The target was a RidA family protein from the fungus Clonostachys. The binding site comprised a helical stretch, the loop following it and a loop near the N-terminus, and the binder was an antibody Fv.

Target sequence: MPAFTRIHSDKLANFSFSHGAVIHPNAQTIVLAGKVGSIDLKGTMAATFEEQVAATFKNIEIALAEVGATPKDIVHMRYYVTDVQLESRDMVAFRKIRTDFLGRFPGAAPAGTVISVLAADPEILFEVDVIAAIPAQSKL

Starting Fv sequence: VH: QVQLQESGPGLVKPSQTLSLTCSFSGFSLDEGNHGVGWIRQPSGKGLEWLAYIFWDDNTFYNPSLKSRLTISKDTSKNQVSLKITSVTAADTAVYFCARILDFIFEYWGQGTLVTVSS VL: DIQMTQSTSSLSASVGDRVTITCRASQRIQSAVAWYQQKPGKAVKLLIYYALYLQSGVPSRFSGSGSGTDYTLTISSLQQEDFATYFCQQAFILPLTFGQGTKLEIK

In silico complex, binder last:
Amino acid sequence: MPAFTRIHSDKLANFSFSHGAVIHPNAQTIVLAGKVGSIDLKGTMAATFEEQVAATFKNIEIALAEVGATPKDIVHMRYYVTDVQLESRDMVAFRKIRTDFLGRFPGAAPAGTVISVLAADPEILFEVDVIAAIPAQSKL
Amino acid sequence: QVQLQESGPGLVKPSQTLSLTCSFSGFSLDEGNHGVGWIRQPSGKGLEWLAYIFWDDNTFYNPSLKSRLTISKDTSKNQVSLKITSVTAADTAVYFCARILDFIFEYWGQGTLVTVSS
Amino acid sequence: DIQMTQSTSSLSASVGDRVTITCRASQRIQSAVAWYQQKPGKAVKLLIYYALYLQSGVPSRFSGSGSGTDYTLTISSLQQEDFATYFCQQAFILPLTFGQGTKLEIK
Repeated sequence: MPAFTRIHSDKLANFSFSHGAVIHPNAQTIVLAGKVGSIDLKGTMAATFEEQVAATFKNIEIALAEVGATPKDIVHMRYYVTDVQLESRDMVAFRKIRTDFLGRFPGAAPAGTVISVLAADPEILFEVDVIAAIPAQSKL
Repeated sequence: QVQLQESGPGLVKPSQTLSLTCSFSGFSLDEGNHGVGWIRQPSGKGLEWLAYIFWDDNTFYNPSLKSRLTISKDTSKNQVSLKITSVTAADTAVYFCARILDFIFEYWGQGTLVTVSS
Repeated sequence: DIQMTQSTSSLSASVGDRVTITCRASQRIQSAVAWYQQKPGKAVKLLIYYALYLQSGVPSRFSGSGSGTDYTLTISSLQQEDFATYFCQQAFILPLTFGQGTKLEIK
């Protein structure tokens, strides 16, 4: 029935995110291109890091909707943040915006990885890879 | 408007099981990515997290009390229950329930006093 | 387990004062800190989450700061209704733990 089952363990340190998920054999797997904080069809980047984070999550939501999915269907998110210090205001803002975004969607508890990177494009301050899964064709 | 309210027995004898119920309104556990947890405060002391249960039935317990605690939910009634077995005078406290999101206790009930006494 | 220490158990101040309450974690917690206000006979109220962010409906005189192991709640101009006990809480790793509280007495 479900597309995937989340992994839980008493034997691991428990932070606020999921440890992972098992995607079941009859699931449709969704892999998005990296999403960035563009705000229009011309690809204009939002001005600030916080605005780019919010726009990125909105763009993920839009892309998932094209295949009948929502953020509850996300299995894993990999976050690329440009060269920011760990306790910076930007990292705190990222965590807050992510919590607010996921909190709007029943069942949204993706596994995640946060990686600090050097910017290949100086306008892109934040990018996310997404893996999601939905039940196999529900047009029965 | 989110509201939570605790109910409990008031008085429990040592070695018995303490049962508490959290009734809530303004949200449902299957409408978000949040849970309901229990926190207690002995008289004149600090706050101690006991347990929480998530929308997906995942349960988490404070390791110091894990063997005595059971948390459960009834989503159709908007209720979460906590049981503490083999109580002693050390379990005398005000018990709070609260909605939890990402380990933050967003909204709390007013608390209910439970006294363990012979 | 992460210990949260509020070194001051009681603090006296006058209406209009700037008040600072501190909290120290026994290890780095990446700003995963919440602050709560407790008044007798009332539900506990969330004030600040993620060290810096004001919960909806909380007056702007409340603010949070800090990083690493040291965190601070500030009331910029103390009001009569701010008489309460204030707790910090780490939201980083289970088990969730609270500071022992700081009672703010208005004098």

All structures and changes in binding were computed, not measured. Numbering is sequential along each chain shown. Binder residues are marked HC (heavy chain) or LC (light chain), and residues without a chain label belong to the target.

The first design combined HC N58H, HC D102S and LC L52D. Originally, HC N58 in CDR-H2 and HC D102 in CDR-H3 had touched and hydrogen-bonded to H8 and T99, respectively, while LC L52 in CDR-L2 had rested on V92. The predicted affinity of this variant came out far behind that of the starting design. No reliable pose was obtained. Placing a carboxylate against the hydrophobic V92 may have been costly, but the three mutations could not be separated.

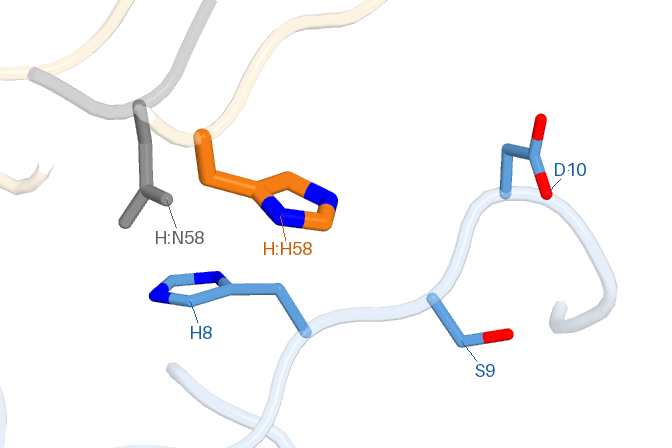
HC N58H near target H8, S9 and D10, with the old side chain in gray, the new one in orange and target residues in blue. In every panel, a dashed line is a polar contact in that particular model; the text goes by what most predictions agree on, which may be fewer bonds.

The next design introduced HC G32V, LC Y50Q and LC Y53L. HC G32 in CDR-H1 had grazed P106 and G107. In CDR-L2, LC Y50 had lain against R95 and K96 and hydrogen-bonded to T99, while LC Y53 had covered V92, A93 and K96 and bonded to the A93 backbone. With these mutations applied, binding was expected to be greatly reduced. The complex could not be modelled with confidence, although removing two aromatic rings from the helix was a plausible contributor.

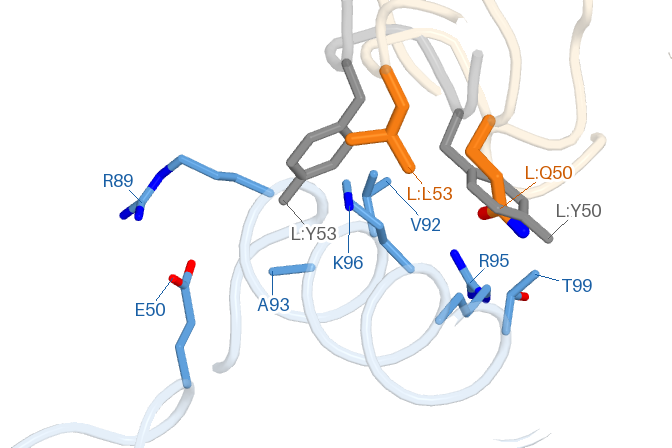
LC Y53L and LC Y50Q with target residues including V92, A93, R95, K96 and T99.

HC G32K and LC Y50R revisited two of those positions, together with HC F103L, whose original ring in CDR-H3 had sat against N14, F15 and S16. The modelled effect on binding was strongly detrimental, and the placement of the Fv was uncertain. An arginine near the basic R95 and K96 could have been repelled, and leucine might have covered the N-terminal loop less fully than phenylalanine.

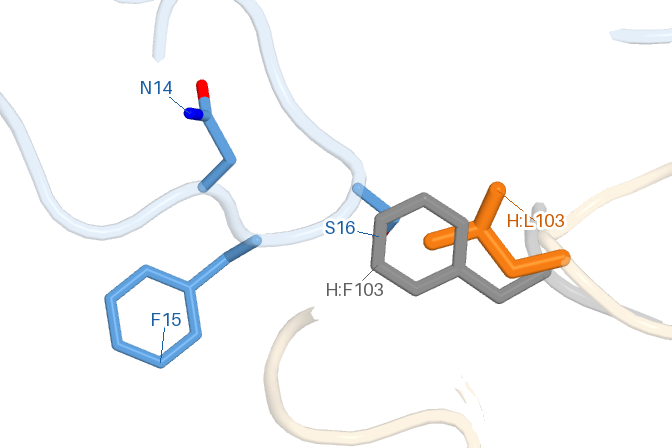
HC F103L, laid onto the earlier design's pose, beside target N14, F15 and S16.

Another design carried HC D102N, HC F103Q and LC I93N. The first two altered the contacts with T99 and the N14 to S16 segment, and LC I93 in CDR-L3 had leaned on F15. In our computational screen, the combination was predicted to weaken binding severely. No dependable structure emerged. Two nonpolar neighbors of F15 had become amides, which probably suited its aromatic ring poorly.

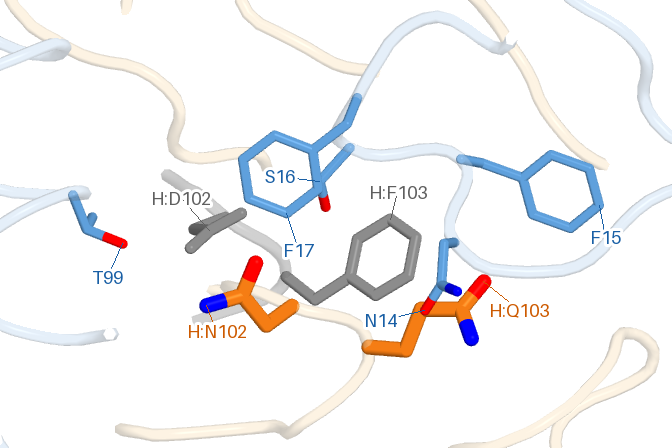
HC D102N and HC F103Q with target N14, F15, S16, F17 and T99.

HC D102L and LC Y50Q, which replaced both hydrogen-bond partners of T99, were then combined with LC Y49E, at a framework position that had contacted K96. Set against the starting design, the computed affinity came out about even, and the mutations were not kept. HC L102 lay against S16 and T99, and LC E49 formed a salt bridge with K96 but sat near the like-charged D100. LC Q50 only brushed V92 and R95, and the contacts of HC L101 with T99 and of the LC Q30 side chain with R95 were lost. Gains and losses may have cancelled, which suggested that neither HC D102 nor LC Y50 was indispensable.

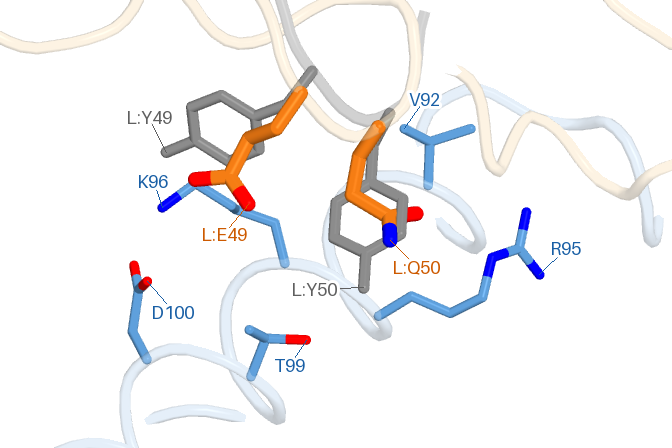
LC Y50Q and LC Y49E with target V92, R95, K96, T99 and D100.

The single mutation LC F92I replaced a CDR-L3 ring that had rested on F15. With it applied, binding was predicted to be enhanced, and this became the best design so far. Isoleucine retained the F15 contact. Elsewhere, LC Y71 gained a hydrogen bond to E87, and LC Y53 lost its hold on A93. A smaller aliphatic group may have fitted more easily beside F15 and let the light chain settle differently.

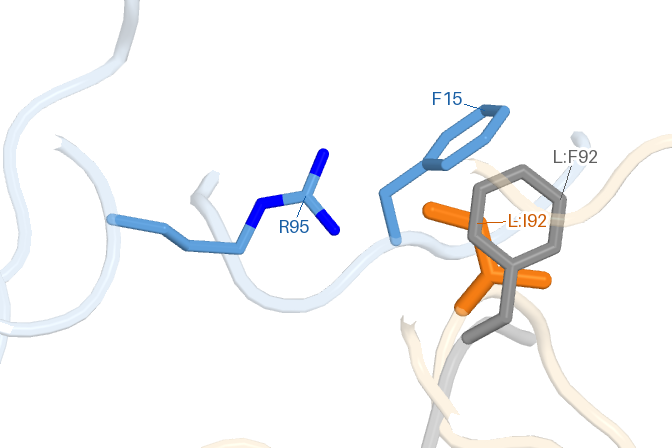
LC F92I beside target F15 and R95.

On this new background, HC D102H replaced an aspartate that had touched T99 and hydrogen-bonded to both S16 and T99. The predicted effect on binding was highly detrimental. No trustworthy pose was available, but the rigid imidazole may have fitted poorly in a space that had accommodated aspartate and, alongside other mutations, leucine.

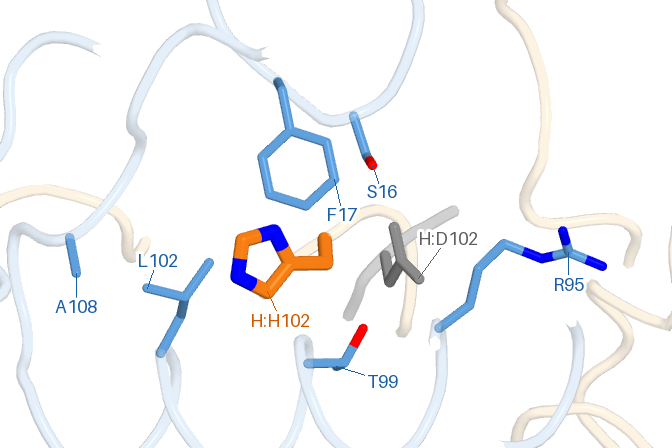
HC D102H with target residues including S16, R95 and T99.

LC L94T changed a CDR-L3 residue that had lain against N14 and shared a backbone-to-backbone hydrogen bond with it. In our screen, the mutation was predicted to weaken binding sharply, and the binding mode was left unresolved. Because threonine could in principle make the same backbone bond, the leucine side chain probably mattered for packing or for the shape of the loop.

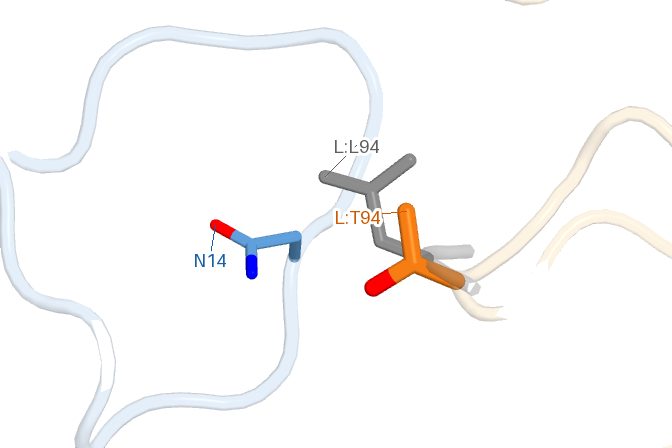
LC L94T beside target N14.

HC E31M altered a CDR-H1 residue that had only skimmed P106. The modelled affinity came out behind that of the best design so far. Methionine made equally marginal contact with P106, and LC S31 gained a hydrogen bond to E87, so the contacts did not explain the decline.

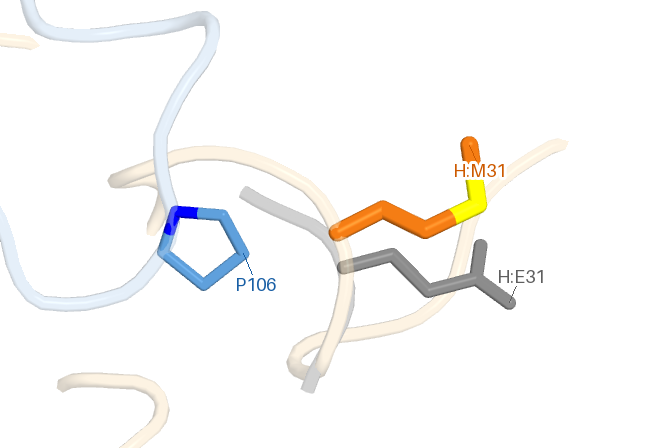
HC E31M beside target P106.

LC Y49S removed the framework ring that had rested against K96. With this mutation applied, binding was expected to be roughly maintained, and the tyrosine was kept. Serine scarcely reached K96, while the bond between LC S31 and E87 again appeared. The ring seemed to contribute little that could not be made up elsewhere.

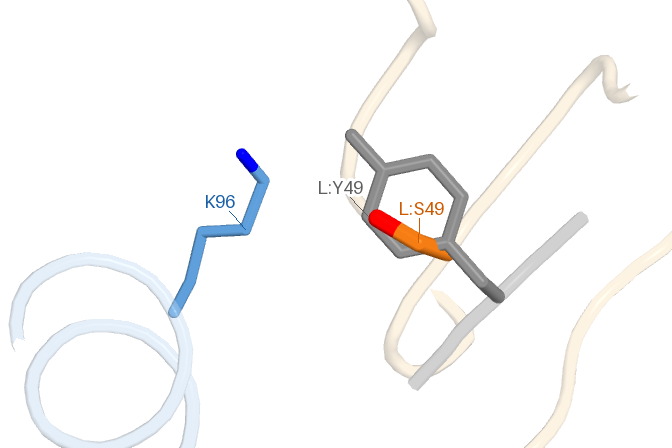
LC Y49S beside target K96.

LC Y53A truncated a nearby tyrosine that had covered V92 and K96. The computed effect on binding was detrimental. Alanine kept only a glancing contact with V92, and added contacts between LC S31 and E87 apparently did not compensate. A large side chain spanning this part of the helix therefore seemed more valuable than one at LC position 49.

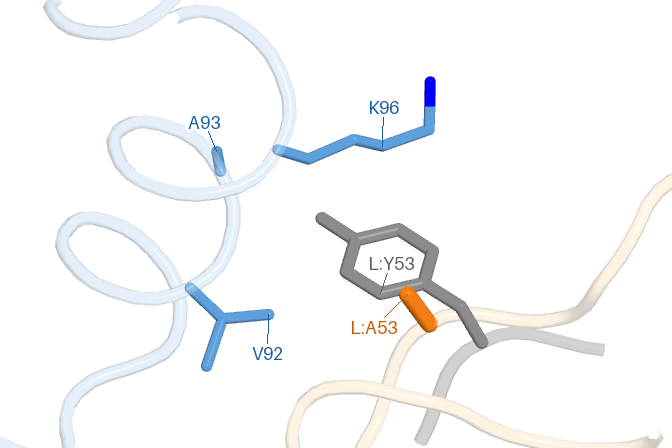
LC Y53A with target V92, A93 and K96.

HC G32L, LC I93A and LC L94F were tested together. The glycine had lightly touched G103 and P106, the isoleucine had contacted A13 and F15, and the leucine had engaged N14. Our screen predicted that the set would weaken binding greatly, and gave no convincing pose. Crowding at the glycine position, lost packing on F15 or a poor fit beside N14 could each have contributed.

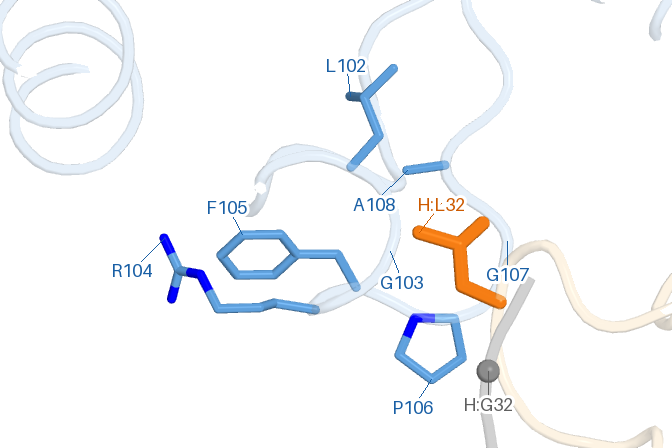
HC G32L, laid onto the earlier design's pose, beside target residues L102 to A108.

LC L52Q placed an amide where leucine had lain against V92. Compared with the best design so far, the predicted affinity came out far behind. Glutamine still touched V92, so the contacts alone did not account for the loss. A polar group was probably a poor partner for valine, consistent with the earlier design containing LC L52D.

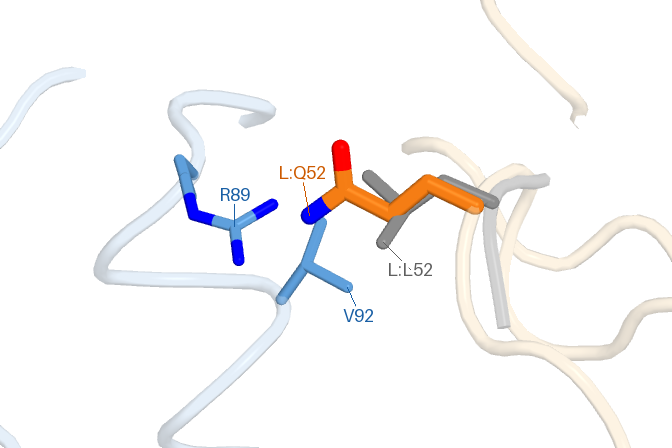
LC L52Q with target R89 and V92.

The following design combined HC N58P, LC Y50L and LC I92L. On this background, HC N58 had only grazed H8, LC Y50 had contacted K96 and hydrogen-bonded to T99, and LC I92 had rested on F15. With these mutations applied, modelled binding was enhanced, and all three were carried forward. LC L50 lay along R95 and K96, and LC L92 stayed on F15. HC P58 made no persistent contact in this model, and HC W55 lost its contact with G107. Leucine may have matched the aliphatic stems of the two basic residues well, although no single mutation could be credited.

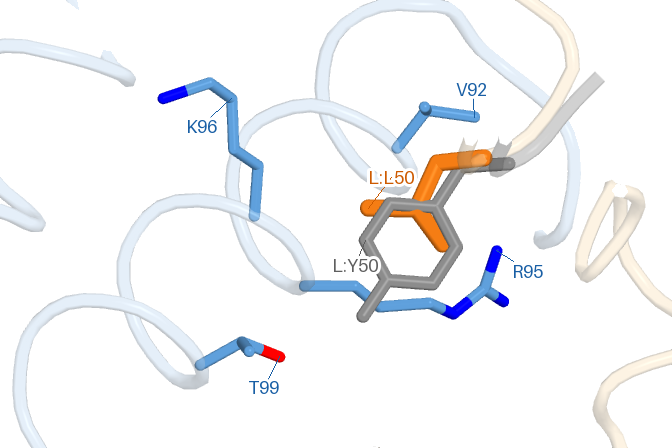
LC Y50L with target V92, R95, K96 and T99.

HC D56E, HC L101Q and LC L52I were then introduced. HC D56 in CDR-H2 had touched G107, HC L101 in CDR-H3 had touched T99, and LC L52 had remained on V92. The predicted effect on binding was favorable, and this became the best design so far. HC Q101 kept the T99 contact and added a hydrogen bond to its backbone, LC I52 preserved nonpolar contact with V92, and HC E56 had no stable partner on the target. LC R28 and LC G68 lost their interactions with E87, and LC Q30 its packing against L86. The new hydrogen bond may have helped to offset these losses, but it was not tested alone.

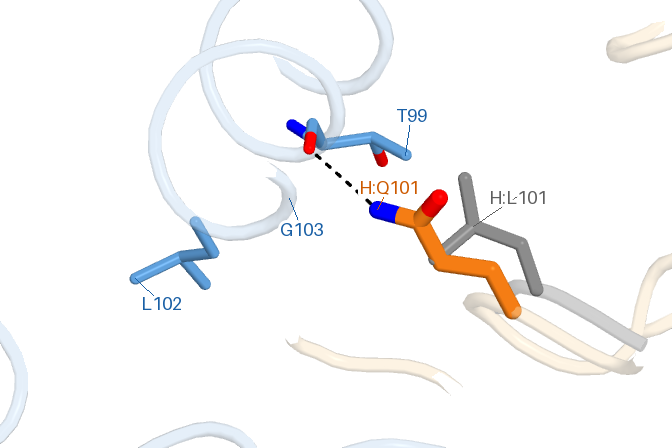
HC L101Q with target T99, L102 and G103.

A further design carried HC F54N, HC P58Q and the reversion HC Q101L. HC F54 in CDR-H2 had rested on A108, HC P58 had by then settled against H8, and HC Q101 had bonded to the T99 backbone. In our computational screen, this set was predicted to weaken binding. HC N54 made no lasting contact, HC Q58 stayed against H8, and HC L101 hardly reached T99. CDR-H1 exchanged contacts along the L102 to A108 segment, and HC D102 lost its bond to S16. The result was consistent with a useful role for HC Q101, HC F54 or both.

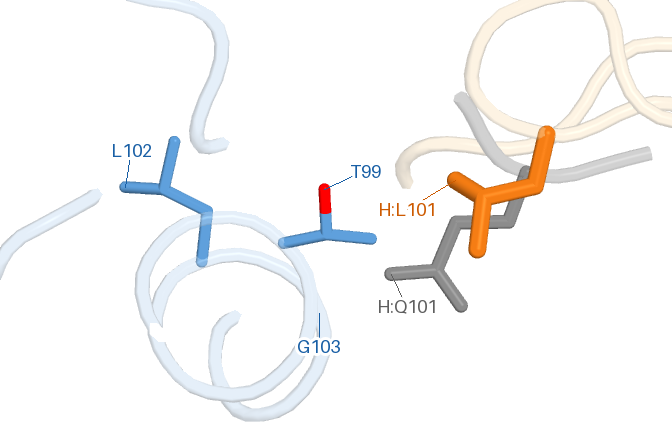
HC Q101L with target T99, L102 and G103.

The best design overall carried HC D56E, HC N58P, HC L101Q, LC Y50L, LC L52I and LC F92L. It was predicted to bind far better than the starting Fv, and its interface was modelled with confidence.

Final Fv sequence: VH: QVQLQESGPGLVKPSQTLSLTCSFSGFSLDEGNHGVGWIRQPSGKGLEWLAYIFWEDPTFYNPSLKSRLTISKDTSKNQVSLKITSVTAADTAVYFCARIQDFIFEYWGQGTLVTVSS VL: DIQMTQSTSSLSASVGDRVTITCRASQRIQSAVAWYQQKPGKAVKLLIYLAIYLQSGVPSRFSGSGSGTDYTLTISSLQQEDFATYFCQQALILPLTFGQGTKLEIK

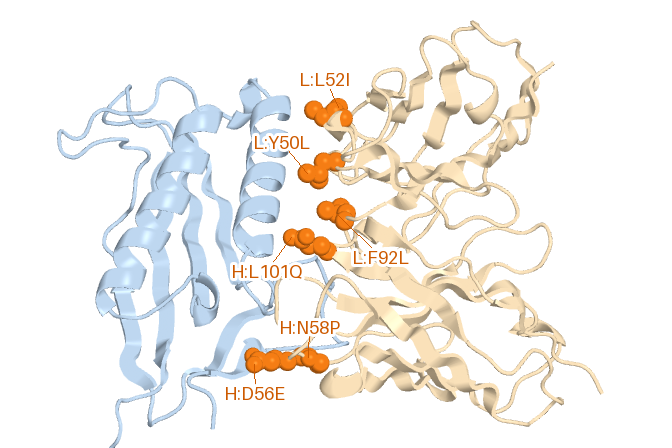
The whole final complex, with the target in pale blue, the binder in pale orange and side chains that differ from the start as orange spheres.

Taken together, the predictions favored nonpolar cover on two patches of this target. On the N-terminal loop, HC F103 and the aliphatic LC L92 and LC I93 gathered around F15, while LC L94 engaged N14 through packing and a backbone hydrogen bond. On the helix, the preferred arrangement was leucine or isoleucine at LC position 52 against V92, a large ring at LC position 53 across V92 and K96, and LC L50 along R95 and K96. Polar contacts complemented these patches: HC Q101 bonded to the T99 backbone, HC D102 bonded to S16 and T99 and formed a salt bridge with R95, and HC N33 bonded to the backbone of F105 and G107.

The single mutations argued against glutamine at LC position 52, alanine at LC position 53, threonine at LC position 94, histidine at HC position 102 and methionine at HC position 31. With less certainty, since they were tested only in combination, the predictions also disfavored polar or very small residues around F15 and larger replacements for HC G32.